Designing a nanobody against Acinetobacter SecB

The target is the protein-export chaperone SecB from Acinetobacter.

Target sequence: MNIKFVEYKIGELNFSPSSELLENLSNLDSINIDDYLLFKPIFFKDSPKNFVVKFHLEVKTEETSFFKLDFLSKFECEQDIDESFKESNFPVINAPAIAYPFLRAFVSNFFVSSGYYPILLPTYNFTKFKKST

Starting nanobody, numbered sequentially along the chain: EVKLVESGGGLVQPGGSLRLSCAASGRTDDINITGWYRQTPGKQRDLVAGIYDVGGTKYGDSVKGRFTISRDNTKNTVYLQMNSLKPEDTAVYYCAAITLSAFTSSSKRYWGQGTQVTVSS

In silico complex, binder last:
Amino acid sequence: MNIKFVEYKIGELNFSPSSELLENLSNLDSINIDDYLLFKPIFFKDSPKNFVVKFHLEVKTEETSFFKLDFLSKFECEQDIDESFKESNFPVINAPAIAYPFLRAFVSNFFVSSGYYPILLPTYNFTKFKKST
Amino acid sequence: EVKLVESGGGLVQPGGSLRLSCAASGRTDDINITGWYRQTPGKQRDLVAGIYDVGGTKYGDSVKGRFTISRDNTKNTVYLQMNSLKPEDTAVYYCAAITLSAFTSSSKRYWGQGTQVTVSS
């Protein structure tokens, strides 16, 4: 089955930099993505060929988030989504791997457009979510 | 709201084994990660192991190869099998769950009350 990345939309975006962060944003340490990125596939009854991979990114300093982002990536399948597809690797590996570069680009562009140095999310290997058989 | 109840802690000799259980109740549909953390007095909680709703696991470096995390979806229960236990594994072990809602912007972390594991001769 082929899947097509259709579009993305921003769900929630919260950016609350402190005065300390504003002075030192260019000196942010490397981000460990495993600590900050969640994702899940979402399926809809009334749209049987479409599904969404939702990413939730939360960047923190000392337990306080200064940036939260919901990134909703929409995919279209050639055929109706069934339980076999939902349990496959497509929603948890292929789809998020296709969408993630757009999330990376959005985050970088957001910080630059807001007057900061870009935060560059690292590459991420979604194969760790492979379904066991 | 998610409620987590740990069980299975106790006293064991070095080289022994224990199996911890974490039973989840409430709005469990939104759980994205369930995991185990441990804490010794005066220190922060350290990651021991985690299991993702979408599939996959992660482990702290000091427990790789000795501990195994698993899930029984029919019981909403996550297990930590702890083998080859060492005195350094003595701690309070906490179950934690991180939620991610499909339709709202909330992600929250929930903790259990903890269960004591003591490894000594």
């Amino acid at each position: 089955m082929n899947i097509k990345f259709v579009e993305y939309k921003i769900g929630e975006l919260n950016f609350s930099p402190s005065s300390e962060l504003l002075e030192n944003l260019s000196n942010l340490d490397s981000i460990n993505i495993d600590d900050y990125l969640l994702f899940k596939p979402i399926f809809f009854k009334d749209s049987p060929k479409n599904f969404v991979v939702k990413f939730h990114l939360e960047v923190k300093t000392e337990e306080t988030s200064f940036f939260k982002l919901d990134f909703l990536s929409k995919f279209e399948c050639e055929q109706d989504i069934d339980e076999s597809f939902k349990e496959s690797n497509f929603p948890v590996i292929n789809a998020p791997a296709i969408a993630y570069p757009f999330l990376r680009a959005f985050v970088s562009n957001f910080f630059v457009s807001s007057g900061y140095y870009p935060i560059l999310l690292p590459t991420y290997n979604f194969t760790k979510f492979k379904k066991s058989t | 709201e998610v409620k987590l109840v740990e069980s299975g802690g106790g006293l064991v000799q070095p080289g022994g084994s224990l199996r911890l259980s974490c039973a989840a109740s409430g709005r469990t549909d939104d759980i994205n990660i369930t995991g185990w953390y441990r804490q010794t007095p005066g220190k922060q909680r350290d990651l021991v192991a985690g299991i993702y709703d979408v599939g996959g696991t992660k482990y702290g470096d000091s427990v790789k190869g000795r501990f195994t995390i698993s899930r029984d979806n029919t019981k909403n229960t996550v297990y930590l099998q702890m083998n080859s236990l060492k005195p350094e594994d003595t701690a309070v072990y906490y179950c934690a769950a991180i939620t991610l809602s499909a339709f709202t912007s909330s992600s929250k972390r929930y903790w259990g009350q903890g269960t004591q594991v003591t490894v000594s001769s």

All structures and binding outcomes described here are computed predictions, not measurements.

The first mutant, N32->H/I33->A/Y52->E, is predicted to be severely damaging. In the starting nanobody, N32 hydrogen bonds to the backbone of target F39, I33 rests against target L38, and Y52 lies against target K128 and F129. The mutant has no reliable modelled placement, so its contacts are unknown. Alanine and glutamate plausibly offer too little nonpolar surface, but their effects cannot be separated.

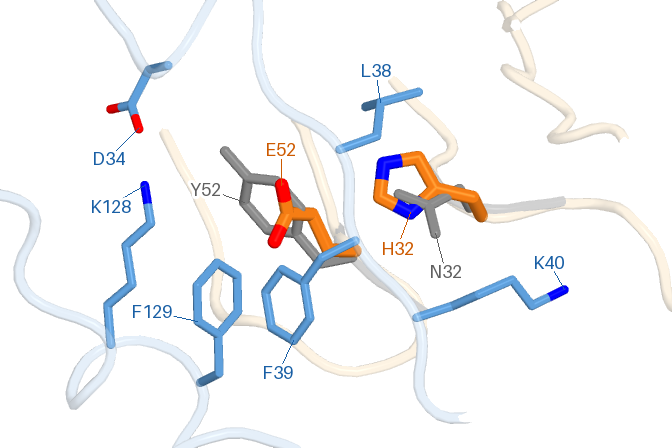
Y52->E and N32->H overlaid on the earlier pose, with old side chains gray, new ones orange, and target residues including L38, F39, K128 and F129 blue. Dashes in these pictures mark polar contacts in a single prediction; the text goes by what most predictions agree on, which may be fewer bonds.

With I33->L/V54->D/L100->D, predicted affinity falls far below that of the start. Binder V54 normally sits against target F39, V92 and F129, while binder L100 contacts target L38, F39, K40 and H56. No clear binding mode remains. A likely reason is that aspartate is costly to strip of water in such largely nonpolar surroundings.

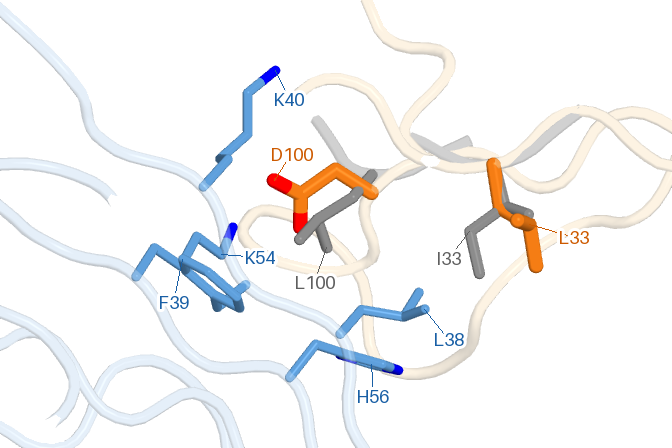
L100->D and I33->L on the earlier pose, with target L38, F39, K40 and H56.

G55->L/G56->Y/F103->M greatly underperforms in silico. Originally, binder G55 and G56 just graze the target around K128, and binder F103 grazes target K54, yet the mutant cannot be placed with confidence. Such light contacts do not explain the loss. Perhaps CDR2 needs the small size or backbone freedom of glycine.

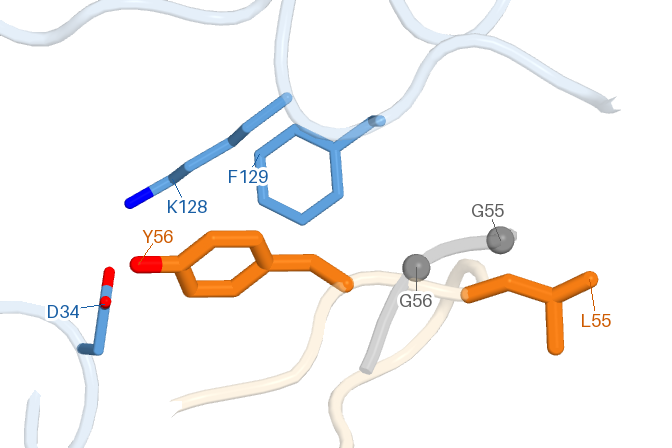
G56->Y and G55->L with target D34, K128 and F129.

V54->A/S101->N/F103->D is expected to reduce affinity sharply. Binder S101 hydrogen bonds to target K54 through its backbone, which asparagine could in principle also do, but no dependable complex emerges. Alanine may underfill the space that binder V54 occupies beside target V92 and F129, although the CDR3 mutations could contribute.

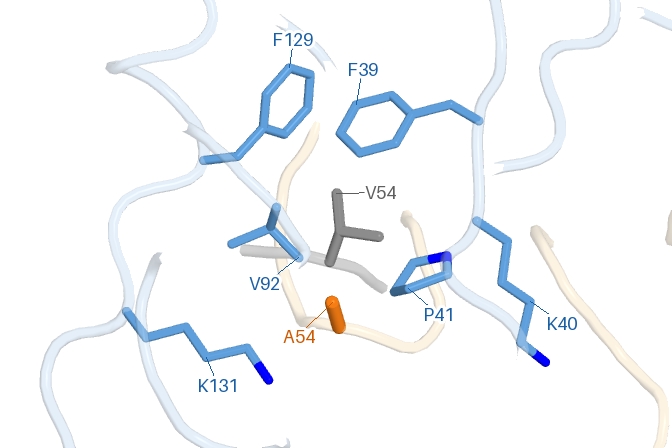
V54->A with target F39, V92 and F129.

For V54->S/S101->N/F103->L, predicted affinity is again much lower, and the binding geometry is uncertain. Binder position 103 stays hydrophobic this time, while position 54 trades valine's nonpolar contacts for a small polar side chain. This fits a need for valine, though S101->N is shared with the previous mutant and could also be responsible.

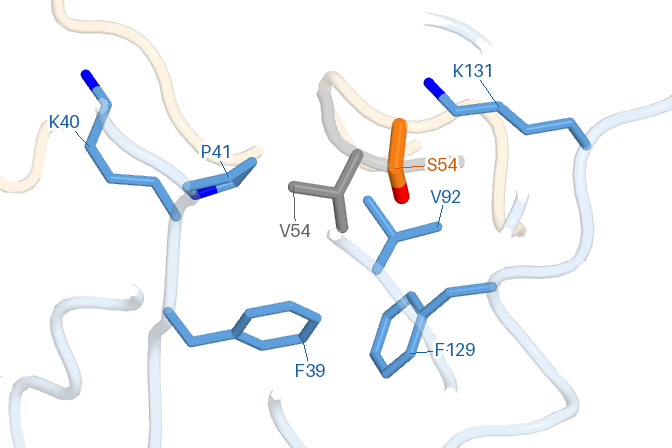
V54->S on the earlier pose, with target F39, V92 and F129.

I33->L/G55->V/G56->D is predicted to be highly damaging. Leucine is a conservative replacement for the isoleucine touching target L38, but the mutant finds no convincing position on SecB. Both CDR2 glycines are again replaced, which suggests that side chains here crowd or distort the loop.

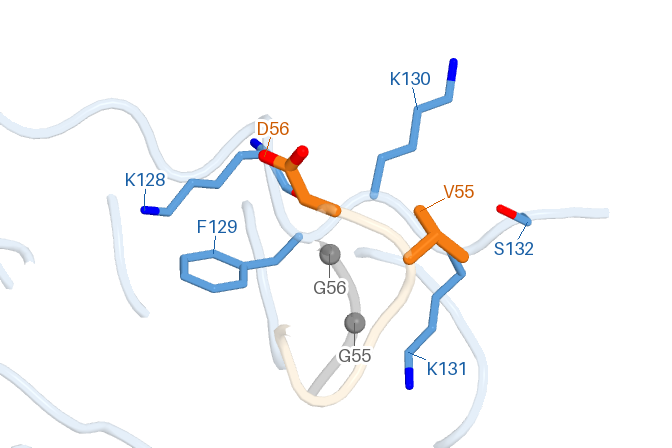
G56->D and G55->V on the earlier pose, with target K128, F129 and K131.

Predicted affinity decreases steeply with I33->Y/V54->M/G55->I. All three side chains grow, at binder positions that face target L38 or the patch around target F129. Their new contacts cannot be assigned. Crowding is a reasonable guess, since added hydrophobic surface helps only where there is room for it.

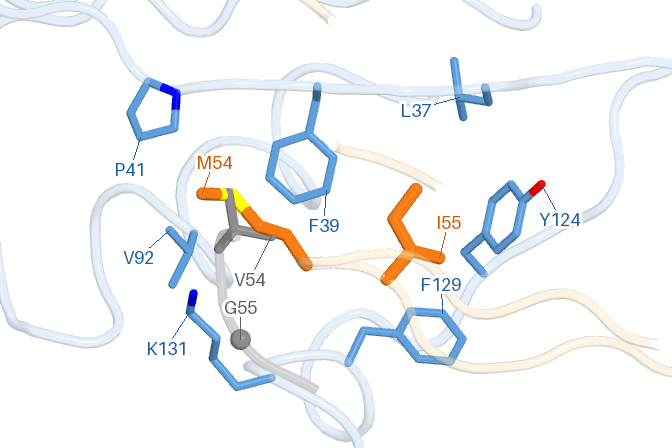
V54->M and G55->I with target F39, V92, Y124 and F129.

N32->P/L100->F/F103->K underperforms in silico, so the start remains the best design so far. Binder P32 touches target L38 but loses asparagine's hydrogen bond to the target F39 backbone. Binder F100 still meets target L38 and H56, while giving up leucine's contacts with target F39 and K40, including a backbone hydrogen bond. Binder K103 finds no stable partner.

Elsewhere, binder D30 gains a salt bridge to target K40, and binder Y52 gains a hydrogen bond and packing with target D34. However, binder S101 and T104 let go of target K54, and binder A102 leaves target I42. The gains apparently fail to compensate for a loosened CDR3.

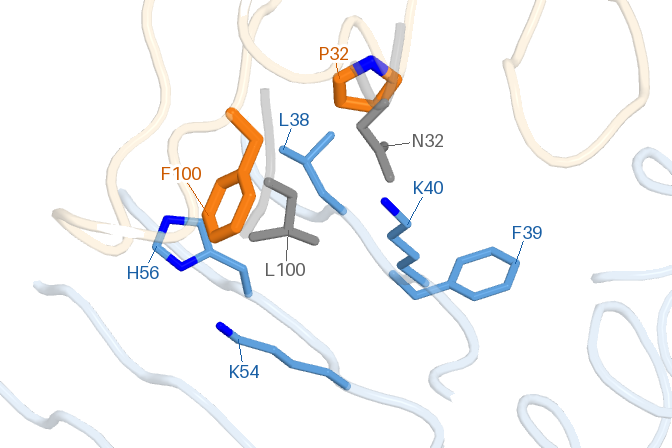
L100->F and N32->P with target L38, F39, K40 and H56.

N32->Y/I98->R/A102->D is predicted to be advantageous and becomes the best design so far. Binder Y32 keeps the hydrogen bond to the target F39 backbone and adds packing against target L38 and F39. Where binder I98 only brushed target L38, R98 lies against it and hydrogen bonds to the backbone of target D35. Binder D102 retains alanine's contact with target I42, adding a salt bridge to target K40 and a backbone hydrogen bond to target K54.

The neighbours adjust: binder V54 exchanges target F39 for K40, binder I33 leaves target L38, and binder Y52 leaves target K128. Tyrosine and arginine may suit this surface because each combines a body that packs with a tip that hydrogen bonds. No single mutation can be credited, and all three are carried forward.

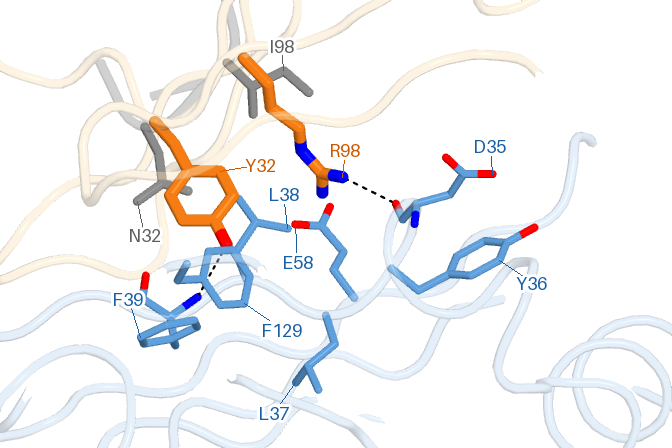
N32->Y and I98->R with target D35, L38 and F39.

On this new background, R98->N/S107->G is expected to reduce affinity greatly. The mutant's placement is unresolved. Asparagine is probably too short to reproduce arginine's reach across target L38 to D35, and glycine removes the side chain of binder S107, a residue that rests on target H56.

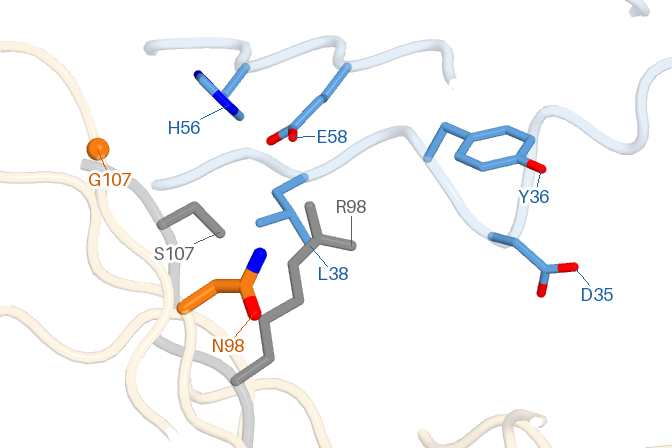
R98->N and S107->G with target D35, L38, H56 and E58.

F103->I/T104->G has much lower predicted affinity. In the best design so far, binder F103 contacts target I42, and the backbone of binder T104 hydrogen bonds to target K54. The mutant gives no trustworthy complex. Isoleucine may fit less well than a flat ring, and glycine may make the loop too flexible to hold its backbone in position.

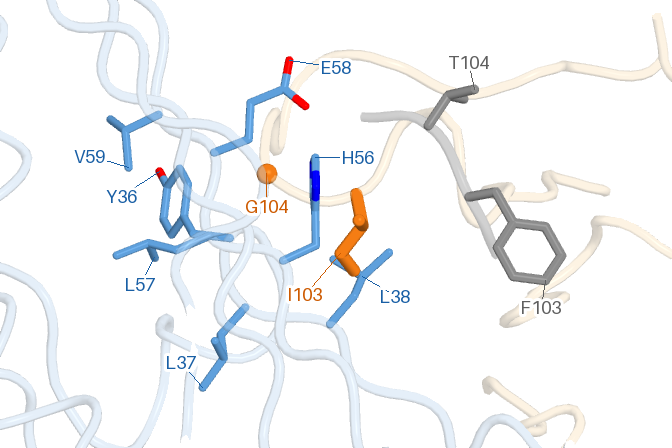
F103->I and T104->G on the earlier pose, with target L38, H56 and E58.

Y52->D/L100->P is predicted to be strongly damaging, with no defined binding mode. Aspartate removes the tyrosine that leans on target F129 and, in this background, hydrogen bonds to target D34. Proline lacks both leucine's reach and a backbone NH, so it could disturb the packing of binder position 100 and its backbone hydrogen bond to target K40.

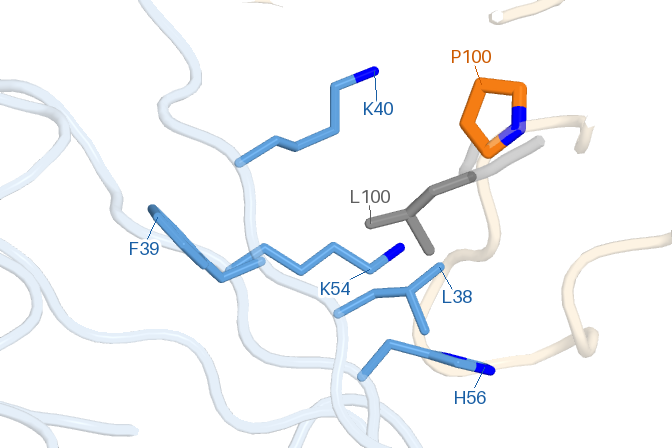
L100->P on the earlier pose, with target L38, F39, K40 and H56.

R98->M/S105->F underperforms by a wide margin in silico and cannot be positioned reliably. Methionine cannot replace arginine as a hydrogen bond donor to target D35. Binder S105 hydrogen bonds to target E12 and D70 and touches target K68, a charged patch that probably suits a small hydroxyl better than a phenyl ring.

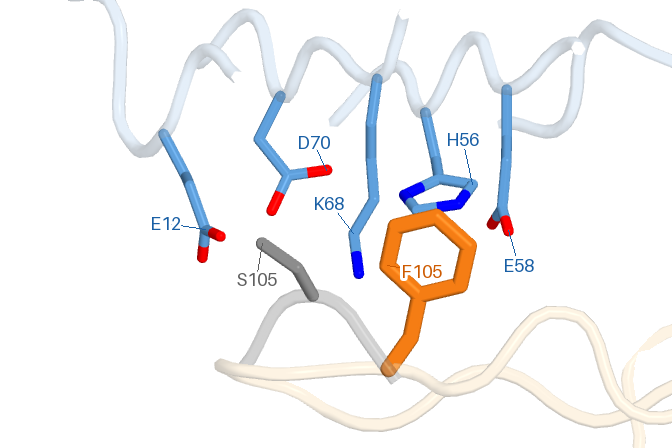
S105->F on the earlier pose, with target E12, K68 and D70.

With D102->N/F103->Y, predicted affinity increases, and both mutations join the best design so far. Binder N102 replaces the salt bridge to target K40 with a hydrogen bond, keeping the contact with target I42 and the backbone hydrogen bond to target K54. Binder Y103 rests on target I42 as phenylalanine did. A negative charge at position 102 thus appears unnecessary, but these similar contacts do not clearly explain the gain or show which mutation supplies it.

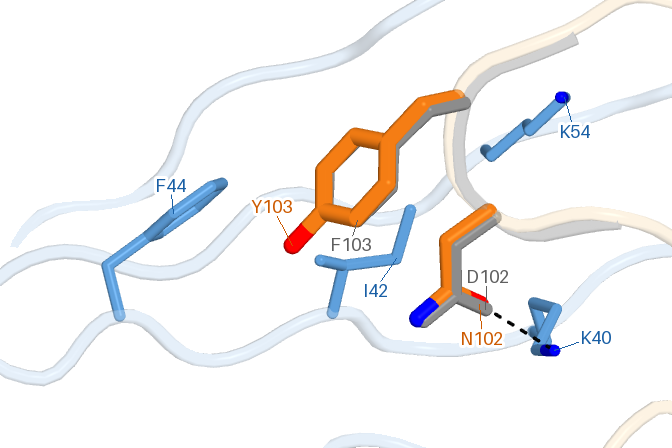
D102->N and F103->Y with target K40, I42, F44 and K54.

V54->W/Y103->D/S105->E is expected to reduce affinity drastically, and its interface is undetermined. Tryptophan may overfill valine's site among target K40, V92 and F129. Aspartate removes the ring lying on target I42, while glutamate could repel target E12, to which binder S105 hydrogen bonds.

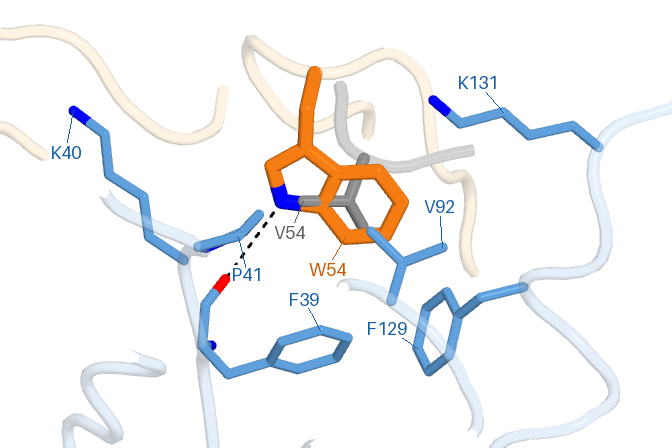
V54->W with target F39, K40, V92 and F129.

Predicted affinity is also far lower for V54->W/G55->F/K58->Y. Binder K58 only skims target D34 and D35, so little direct contact is at stake there. With no credible complex to inspect, the simplest inference is that adjacent aromatic rings cannot fit where valine and glycine approach target F129.

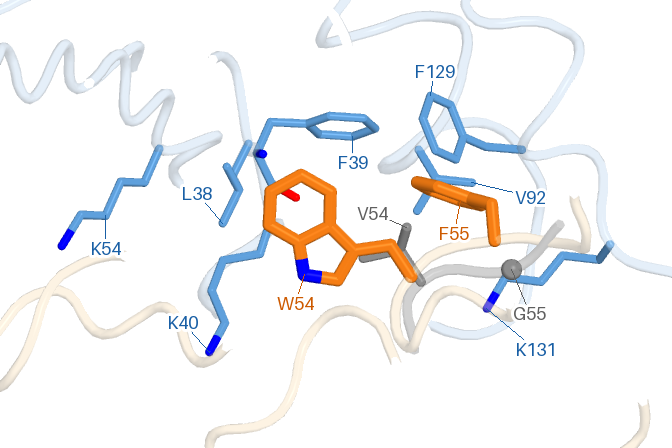
V54->W and G55->F on the earlier pose, with target K40, V92 and F129.

Y32->R/Y52->D is predicted to be very damaging. Binder R32 still touches target L38 but loses tyrosine's packing and hydrogen bond with target F39, and it lies against the similarly charged target K40. Binder D52 exchanges packing on target F129 for a salt bridge to target K128. Binder D30 also gains a salt bridge to target K40, which binder V54 no longer touches, and binder I33 and L100 pick up target L38 and K54, respectively. Charge repulsion and lost aromatic packing probably outweigh these additions.

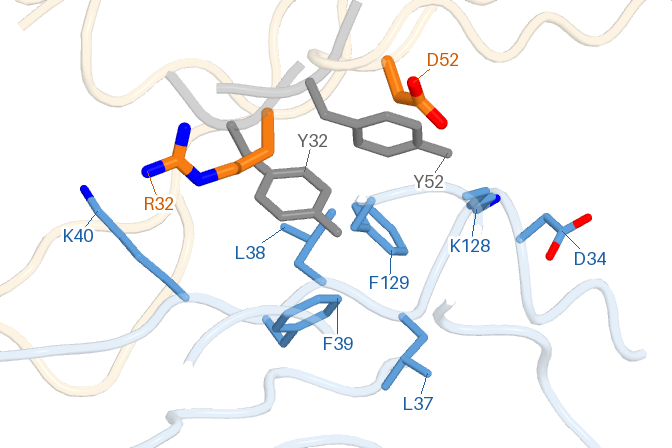
Y32->R and Y52->D with target L38, F39, K40, K128 and F129.

The best design overall carries N32->Y/I98->R/A102->N/F103->Y. Its interface is confidently modelled, and its predicted affinity is far higher than that of the start.

Final sequence: EVKLVESGGGLVQPGGSLRLSCAASGRTDDIYITGWYRQTPGKQRDLVAGIYDVGGTKYGDSVKGRFTISRDNTKNTVYLQMNSLKPEDTAVYYCAARTLSNYTSSSKRYWGQGTQVTVSS

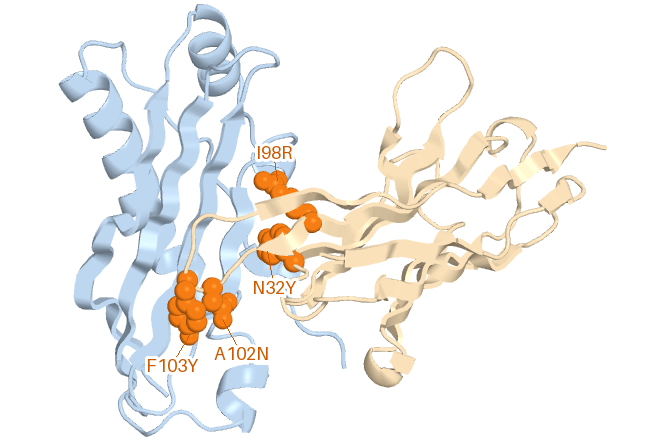
The final complex, with the target pale blue, the binder pale orange and side chains that differ from the start as orange spheres.

The predictions favor a binder that covers the target strand from L38 to I42 with both packing and hydrogen bonds. Binder L100 supplies a central aliphatic side chain, and Y32 adds a ring with a hydrogen-bonding tip. Binder R98 provides a long, positive side chain that reaches target D35 and, in the final model, forms a salt bridge with target E58. A polar residue at binder position 102 engages target K40, and an aromatic one at 103 covers target I42. The CDR3 backbone holds target K54, while the small binder residues S105 and S107 meet target E12 and H56. In CDR2, the favored arrangement is aromatic Y52 and compact, nonpolar V54 against target F129, followed by glycines at 55 and 56.

The predictions disfavor mutants that resize binder V54, replace those glycines or L100, or shorten R98. They also argue against acidic residues at binder positions 52, 54 and 100, a positive charge at 32, and a bulky or acidic residue at 105. Because every mutant combines mutations, these preferences for individual positions remain inferences.